Mutating a minibinder against a Cas6 domain

The starting design is an 82-residue minibinder that rests its second and third helices on its target, the CRISPR associated protein Cas6 C-terminal domain-containing protein. All structures and binding effects here are computed, not measured.

Target sequence: MRFRVDIAAGHTRMAWPDVHGPARTVVYNLIRGQDADLAAQLHDHGWGGTPPRPLGVSPPLFTGTRRTKGAYMTSDTGALWLGSPIPQIAACLLAGLAGRRELHWGQVALRVKGVQLEATPDHSGGSAEFTSVSPVLVKQHDLYLLPGDRMYGERLVHNLRHKAEILGLPREVEVEIVDSGPRRRFEVQGALRIGATVRLRVAAAPSLLDACYQGGIGLATNQGFGWLR

Starting design: MKEKKNKIKEILDEDGKIVNISDELLEVLAFVGKLFIKKNKDKSIETIEKELKKYLPDILNELGIDKDGKVNDVKLKVYYEN

The predicted pose of the binder on its target:
């Protein structure tokens, strides 16, 4: 299940590292406020005792901003997405958002204007086209890959199969990269993150397509990467 | 009290017609109910039931489904699954 949070932050600046840096803390604090044992388990051991963790978040996304060189600008018109294919985790996110007036995105206060449930599209055909709203992170041998790299598709398929495994879903997955954005570089907690936005077609069981939509794809979905529309 | 969890099967649209709730949303709301009961385990069963009957409609209202089951105009498309 996934949620859209309508947010306002005024007209201020956010340093580029702060776009993704607070994401994990915000999501885990929402879960911890509802179920401290689950939050500790997810933080320390992942779902079912292994990474990846089946939850995702977007970066906060604003419209009507003034473009400013070297800064990520905020406004009073924005959205934040978060979700999980795991009902227990989704319940913590929903209960944590209910009646909530603010989210602290590092030093930026996000005023909550509303929370909406976003319906999962009909994936019964076993194929879906997704567009990422944030960079998708794919690695091989500790090196980040870009969509043009020979091994990118294969490593993304590996990531999705691993997500299927931890969710107990059918593992058959095929991916076609339809389009890609430019290389993006972020620093998150002192570590470099490199990826690109993609438009892709995924062939998989309907339940895995649902999970991709609800939790994102690639690495570090709990840090705002790999969020889909 | 049959169950302390509210299983919501019916939501009304702006025309007063019944709108189905997905099985996924029902499962998520069942977990929300469990979290509520756990937080209030020191209270009597009557108090927990009374407060839960208020709490779950308030959550649905946050999702754009008001206390009367009407879908607000904030583009709530409740996912329908059979």
């Amino acid at each position: 299940m996934r949620f859209r949070v309508d947010i306002a932050a005024g007209h201020t600046r956010m340093a580029w590292p702060d776009v993704h840096g607070p994401a994990r803390t915000v999501v885990y604090n929402l879960i911890r406020g509802q179920d401290a044992d689950l939050a500790a388990q997810l933080h320390d051991h992942g779902w079912g005792g292994t990474p990846p963790r089946p939850l995702g978040v977007s970066p906060p996304l604003f419209t009507g901003t003034r473009r400013t060189k070297g800064a990520y600008m905020t406004s009073d018109t924005g959205a934040l997405w978060l979700g999980s294919p795991i009902p227990q985790i989704a319940a913590c996110l929903l209960a944590g958002l209910a009646g909530r007036r603010e989210l602290h995105w590092g030093q930026v206060a996000l005023r909550v204007k509303g929370v909406q449930l976003e319906a999962t599209p009909d994936h019964s055909g076993g194929s879906a086209e997704f567009t990422s709203v944030s960079p998708v992170l794919v690695k091989q041998h500790d090196l980040y890959l870009l969509p043009g790299d020979r091994m990118y598709g294969e490593r993304l398929v590996h990531n999705l199969r691993h997500k299927a495994e931890i969710l107990g879903l059918p593992r058959e997955v095929e991916v076609e990269i339809v389009d890609s954005g430019p290389r993006r570089r972020f620093e998150v907690q002192g570590a470099l993150r490199i990826g690109a936005t993609v438009r892709l077609r995924v062939a998989a069981a309907p339940s895995l397509l649902d999970a991709c939509y609800q939790g994102g794809i690639g690495l570090a979905t709990n840090q705002g990467f790999g969020w889909l529309r | 009290m049959k169950e302390k969890k509210n299983k919501i099967k019916e939501i009304l649209d702006e025309d007063g017609k019944i709108v189905n709730i997905s099985d996924e949303l029902l499962e998520v709301l069942a977990f929300v109910g469990k979290l509520f009961i756990k937080k209030n385990k020191d209270k009597s069963i009557e108090t927990i039931e009374k407060e839960l009957k208020k709490y779950l409609p308030d959550i649905l209202n946050e999702l754009g489904i008001d206390k009367d089951g009407k879908v607000n105009d904030v583009k709530l498309k409740v996912y329908y699954e059979n």

On binder helix 2, E24 hydrogen-bonds to the target's M1 backbone and Q214, while V28, F31, V32 and L35 line the target helix running through P87 and A91. On binder helix 3, I59 and L63 meet target L94. Each round mutates the parent, the best design so far.

1. Problem: How does E24H stack up against the parent on predicted binding? Solution: Far behind it. Histidine keeps the packing and hydrogen bond with target M1, but the bond to target Q214 goes and the pose shifts. Glutamate's flexible carboxylate may be better at reaching both partners.

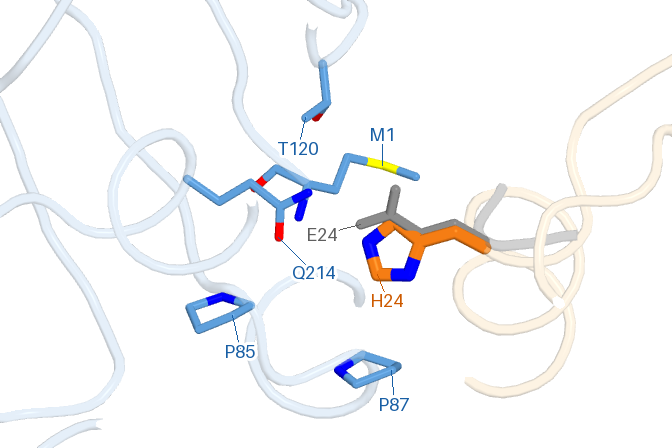
E24H near target M1 and Q214, with the old side chain gray, the new one orange and target residues blue. The close-ups each come from a single predicted structure, whose polar contacts are dashed; the text goes by what most predictions agree on, which may be fewer bonds.

2. Problem: After K39H, does predicted binding go down? Solution: Yes, steeply. In binder helix 2, lysine packs on target Q34 and hydrogen-bonds to it. Histidine bonds to that residue's backbone instead, in a shifted pose, so the shorter ring may demand a less favorable fit.

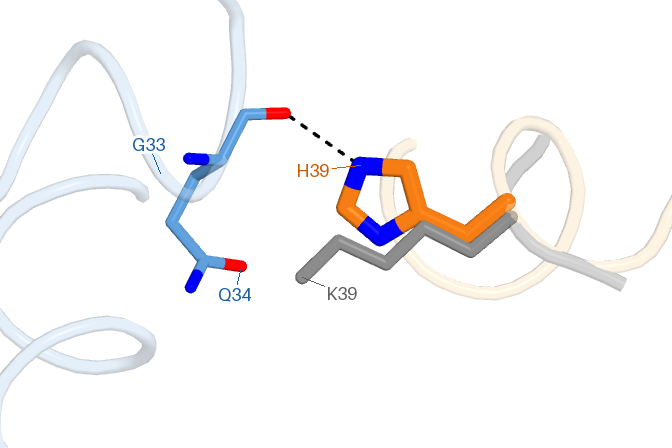
K39H beside target G33 and Q34.

3. Problem: With V28I, is the binder predicted to become less sticky? Solution: Yes, far less. The binder's valine nestles among target M1, P87, A90 and A91, whereas the isoleucine variant cannot be placed reliably. This snug site probably lacks room for an extra carbon.

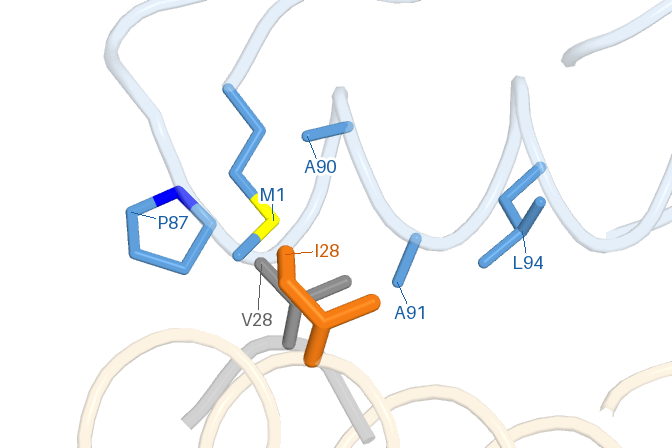
V28I among target M1, P87, A90, A91 and L94.

4. Problem: Where does K38Y stand against the parent in predicted binding? Solution: Far behind. The lysine, on binder helix 2, only grazes target D35, and with tyrosine no dependable pose emerges. Losing a positive charge near an acid may matter, though so faint a contact explains little.

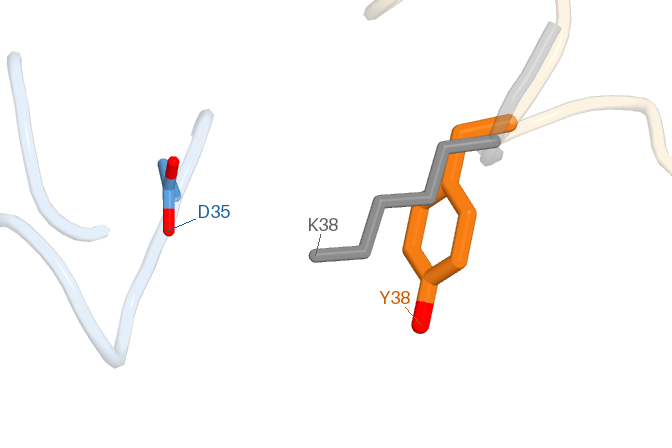
K38Y near target D35.

5. Problem: Does computed binding fall after E27M? Solution: Yes, it falls. The binder's glutamate touches target P87, while methionine also reaches M1, A90 and A91, in a different pose. It may be competing for the patch that binder V28 normally fills.

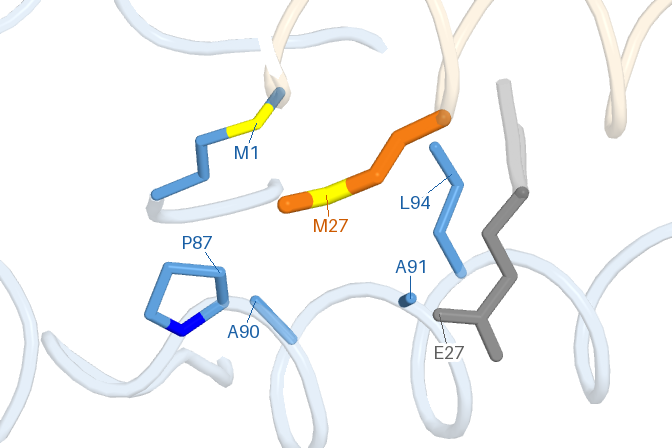
E27M near target M1, P87, A90 and A91, with the old binder laid onto the new pose.

6. Problem: Is the E24R variant expected to be less sticky? Solution: Yes, much less. Glutamate's bonds to target M1 and Q214 give way to an uncertain pose. Together with histidine's result, this suggests that the site prefers an acidic hydrogen-bond acceptor.

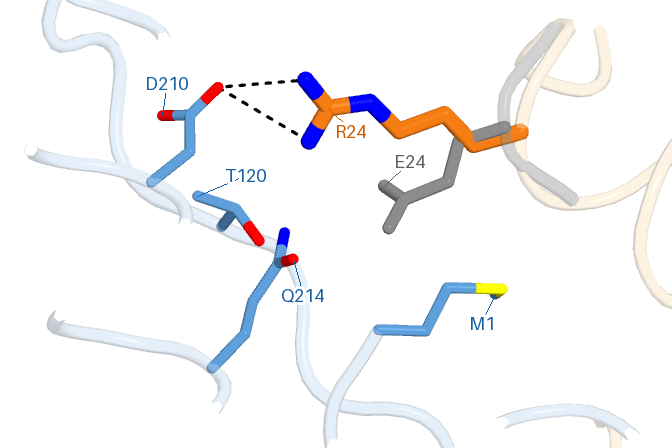
E24R near target M1, D210 and Q214.

7. Problem: How does F31R compare with the parent on modelled binding? Solution: Ahead of it, and it becomes the parent. Arginine keeps phenylalanine's packing on target P87 and Q88 but leaves A91. As the pose shifts, binder V32 reaches target A95, and L76 in the binder's tail meets target T63 and W81. The benefit may come from this reseating.

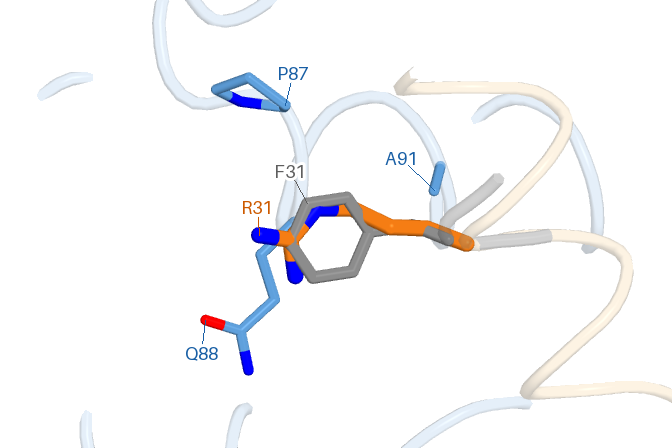
F31R beside target P87, Q88 and A91.

8. Problem: After R31Y/K41I, is predicted binding lower? Solution: Yes, far lower. Tyrosine packs on target P87 and Q88 as arginine does, and binder loop position 41 has no steady contact either way. The pose shifts, separating binder L25 from target L117, binder V32 from target A95 and binder E62 from the target's G99 backbone. Neither mutation can be blamed alone.

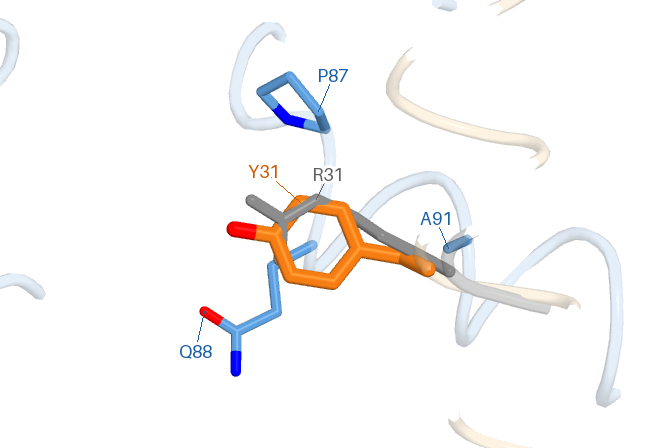
R31Y beside target P87, Q88 and A91.

9. Problem: Does L25F make the binder less sticky in the prediction? Solution: Yes, less sticky. Both side chains pack on target M1 and L117, but the pose shifts, and the binder's L76 and V78 lose contacts with target T63, W81 and L61. The bulkier ring may tilt this parent enough to loosen its tail.

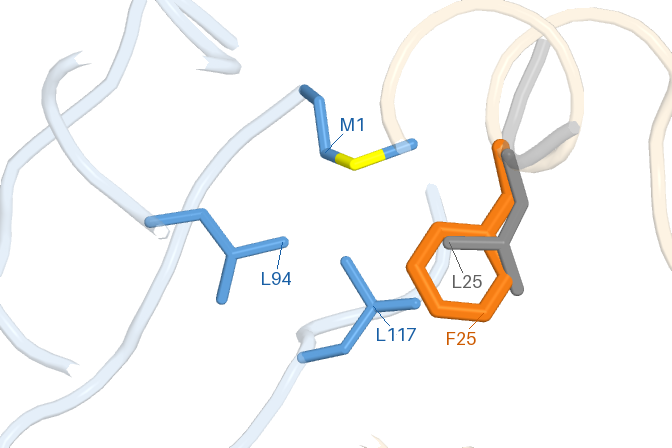
L25F among target M1, L94 and L117.

10. Problem: How does R31Y/N61L fare against the parent on computed binding? Solution: Far behind it. The binder adopts a different pose, with tyrosine on target Q88 and A91 where arginine meets P87 and Q88. Position 61, in binder helix 3, has no steady contact before or after, and the two effects cannot be separated.

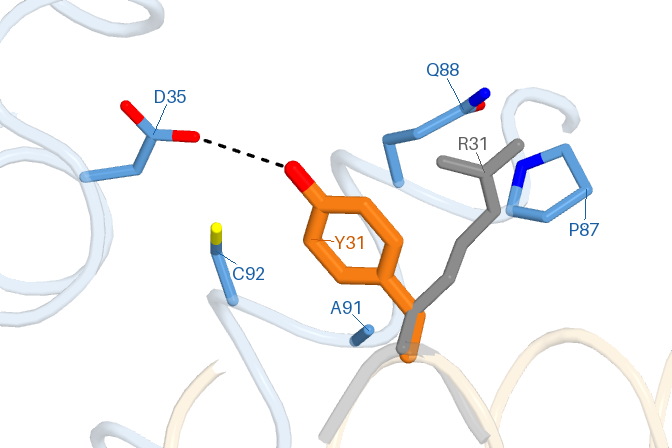
R31Y near target P87, Q88, A91 and C92.

11. Problem: Does predicted binding drop with V19I/K38R? Solution: Yes, sharply. Neither binder position holds a steady target contact in the parent, and the variant has no trustworthy pose. The contacts do not explain this loss.

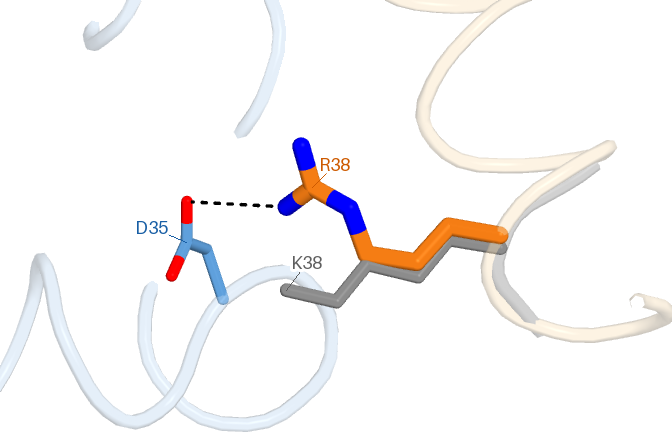
K38R near target D35.

12. Problem: With K4I/R31Y, is the binder predicted to be less sticky? Solution: No, stickier, and this is the new parent. Tyrosine retains arginine's contacts with target P87 and Q88, while position 4 in binder helix 1 stays off the interface. Some helix contacts with target A91, A95 and A98 go, but binder V78 gains target F62 and W81, and binder Y79 forms a backbone-to-backbone hydrogen bond with target F62. A better-seated tail may explain the gain. Since R31Y also appears in two losing pairs, its partner seems to matter, but neither mutation is tested alone.

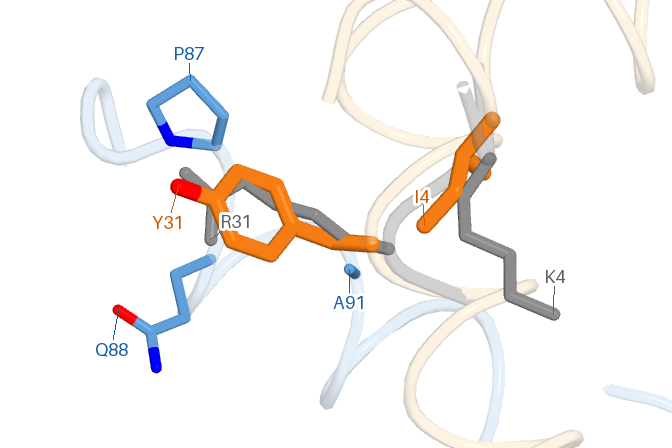
K4I/R31Y, with target P87, Q88 and A91.

13. Problem: How does L25F stack up against this parent on predicted binding? Solution: Roughly level, so the parent stays. Phenylalanine again keeps leucine's contacts with target M1 and L117. Binder I59 and L63 gain target A98 and Q116, while binder Y80 stops packing on target H20. The ring's cost apparently depends on the rest of the design.

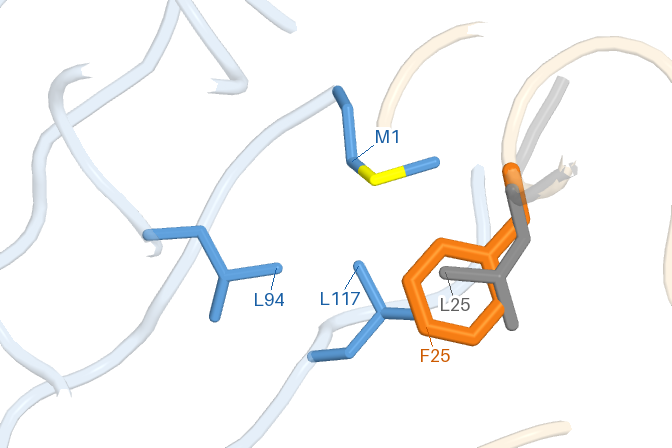
L25F beside target M1, L94 and L117.

14. Problem: After E14K/L25F, does modelled binding go down? Solution: No, it stays about level, and neither mutation is kept. Position 14, in binder helix 1, makes no steady contact, and F25 still meets target M1 and L117. In a shifted pose, new helix packing on target A91, A98 and Q116 may offset losses such as the bond from binder V74's backbone to target R4.

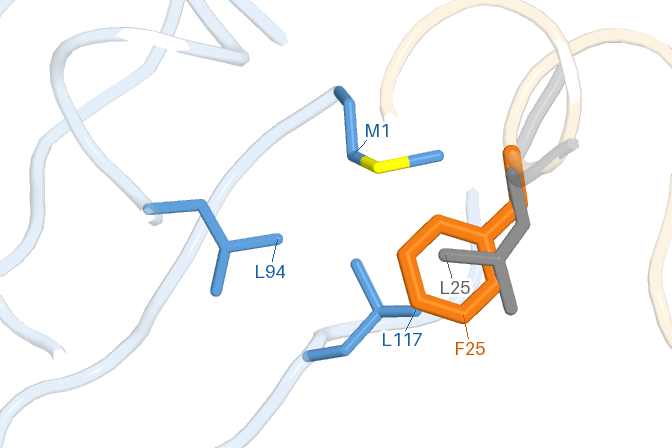
L25F near target M1, L94 and L117.

15. Problem: Is the K38R/P57A variant expected to be less sticky? Solution: No, about equally sticky, so the parent stands. Where lysine brushes target D37, arginine forms a salt bridge with target D35. Position 57, in binder helix 3, stays out of steady contact. The charge pair brings no net gain here, perhaps because water competes for it.

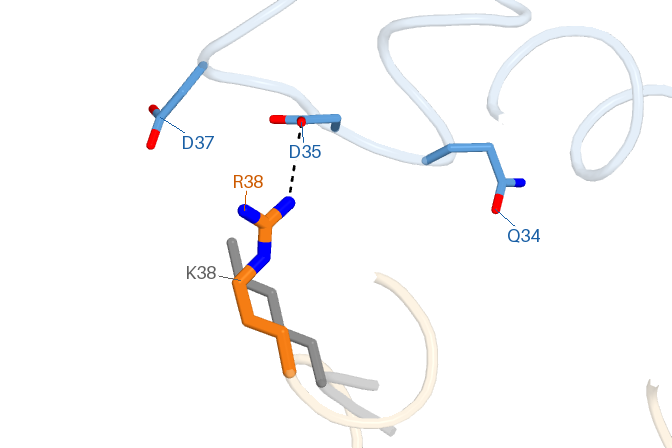
K38R near target Q34, D35 and D37.

16. Problem: Where does I21V stand on predicted binding? Solution: Roughly level with the parent, which is retained. Neither side chain at this binder loop position steadily touches the target, so trimming a carbon plausibly matters little.

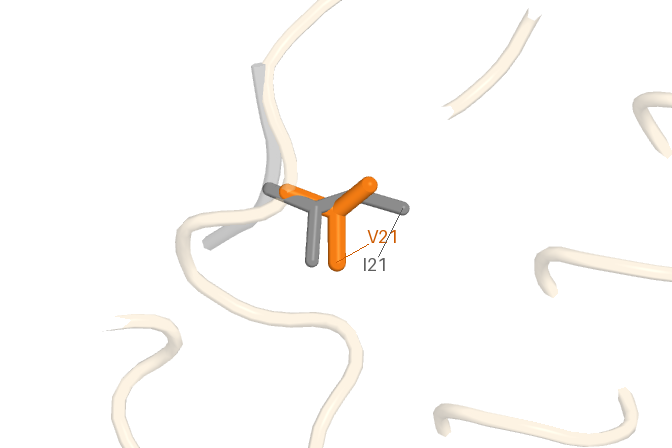
I21V, with no target residue close enough to draw.

17. Problem: Does computed binding decline after K77F/Y80F? Solution: No, it holds about level, and the parent stays. In the binder's tail, K77's backbone bonds to target T63, whereas F77 merely skims target F62. Binder Y80 lies among target W16, H20, P59, L61, P135 and F186 and hydrogen-bonds to H20, but F80, lacking the hydroxyl, rests on target R67. The pose shifts, and new backbone bonds from binder G64 to target V115 and L117 may compensate.

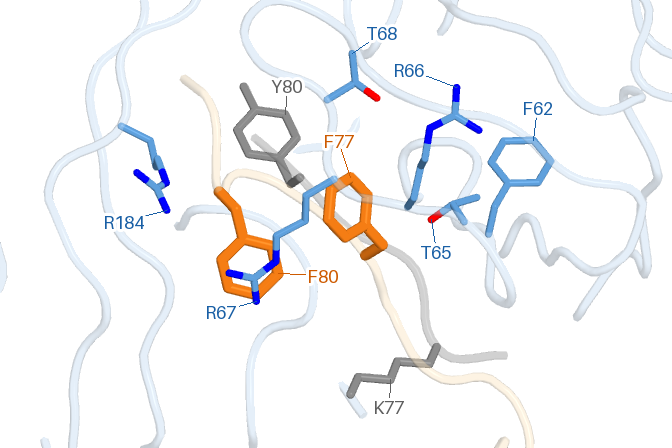
K77F/Y80F near target F62, R67 and R184, with the old binder laid onto the new pose.

The best design comes from round 12 and differs from the start by K4I/F31Y. It has a confidently modelled interface and is predicted to bind far better than the start.

Final design: MKEIKNKIKEILDEDGKIVNISDELLEVLAYVGKLFIKKNKDKSIETIEKELKKYLPDILNELGIDKDGKVNDVKLKVYYEN

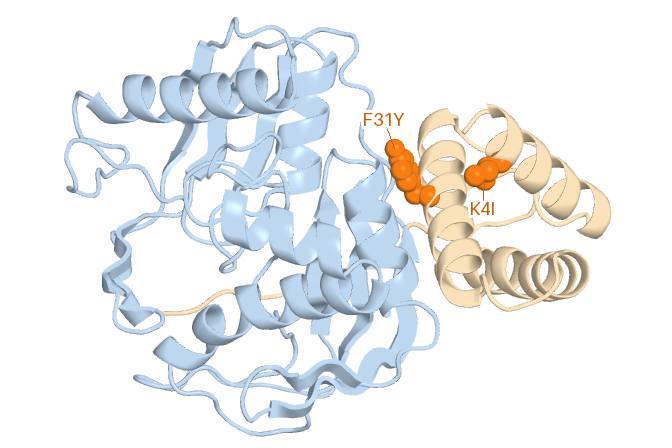
The final complex, with the target pale blue, the binder pale orange and the side chains that differ from the start as orange spheres.

For this target, the predictions favor a helix with glutamate at binder position 24, bridging target M1 and Q214, and compact valine at 28 against target P87, A90 and A91. Leucine suits binder position 25, where phenylalanine adds nothing. Position 31 accepts arginine or, alongside I4, tyrosine. Binder V32, L35, I59 and L63 supply further hydrophobic packing, though none is varied.

Both gains coincide with new tail contacts around target F62, T63 and W81, so that surface appears worth covering. Binder V78 and Y79 hold it with nonpolar packing and a backbone bond, while Y80's extensive contacts seem replaceable. The predictions disfavor histidine or arginine at binder position 24, methionine at 27, isoleucine at 28, tyrosine at 38 and histidine at 39.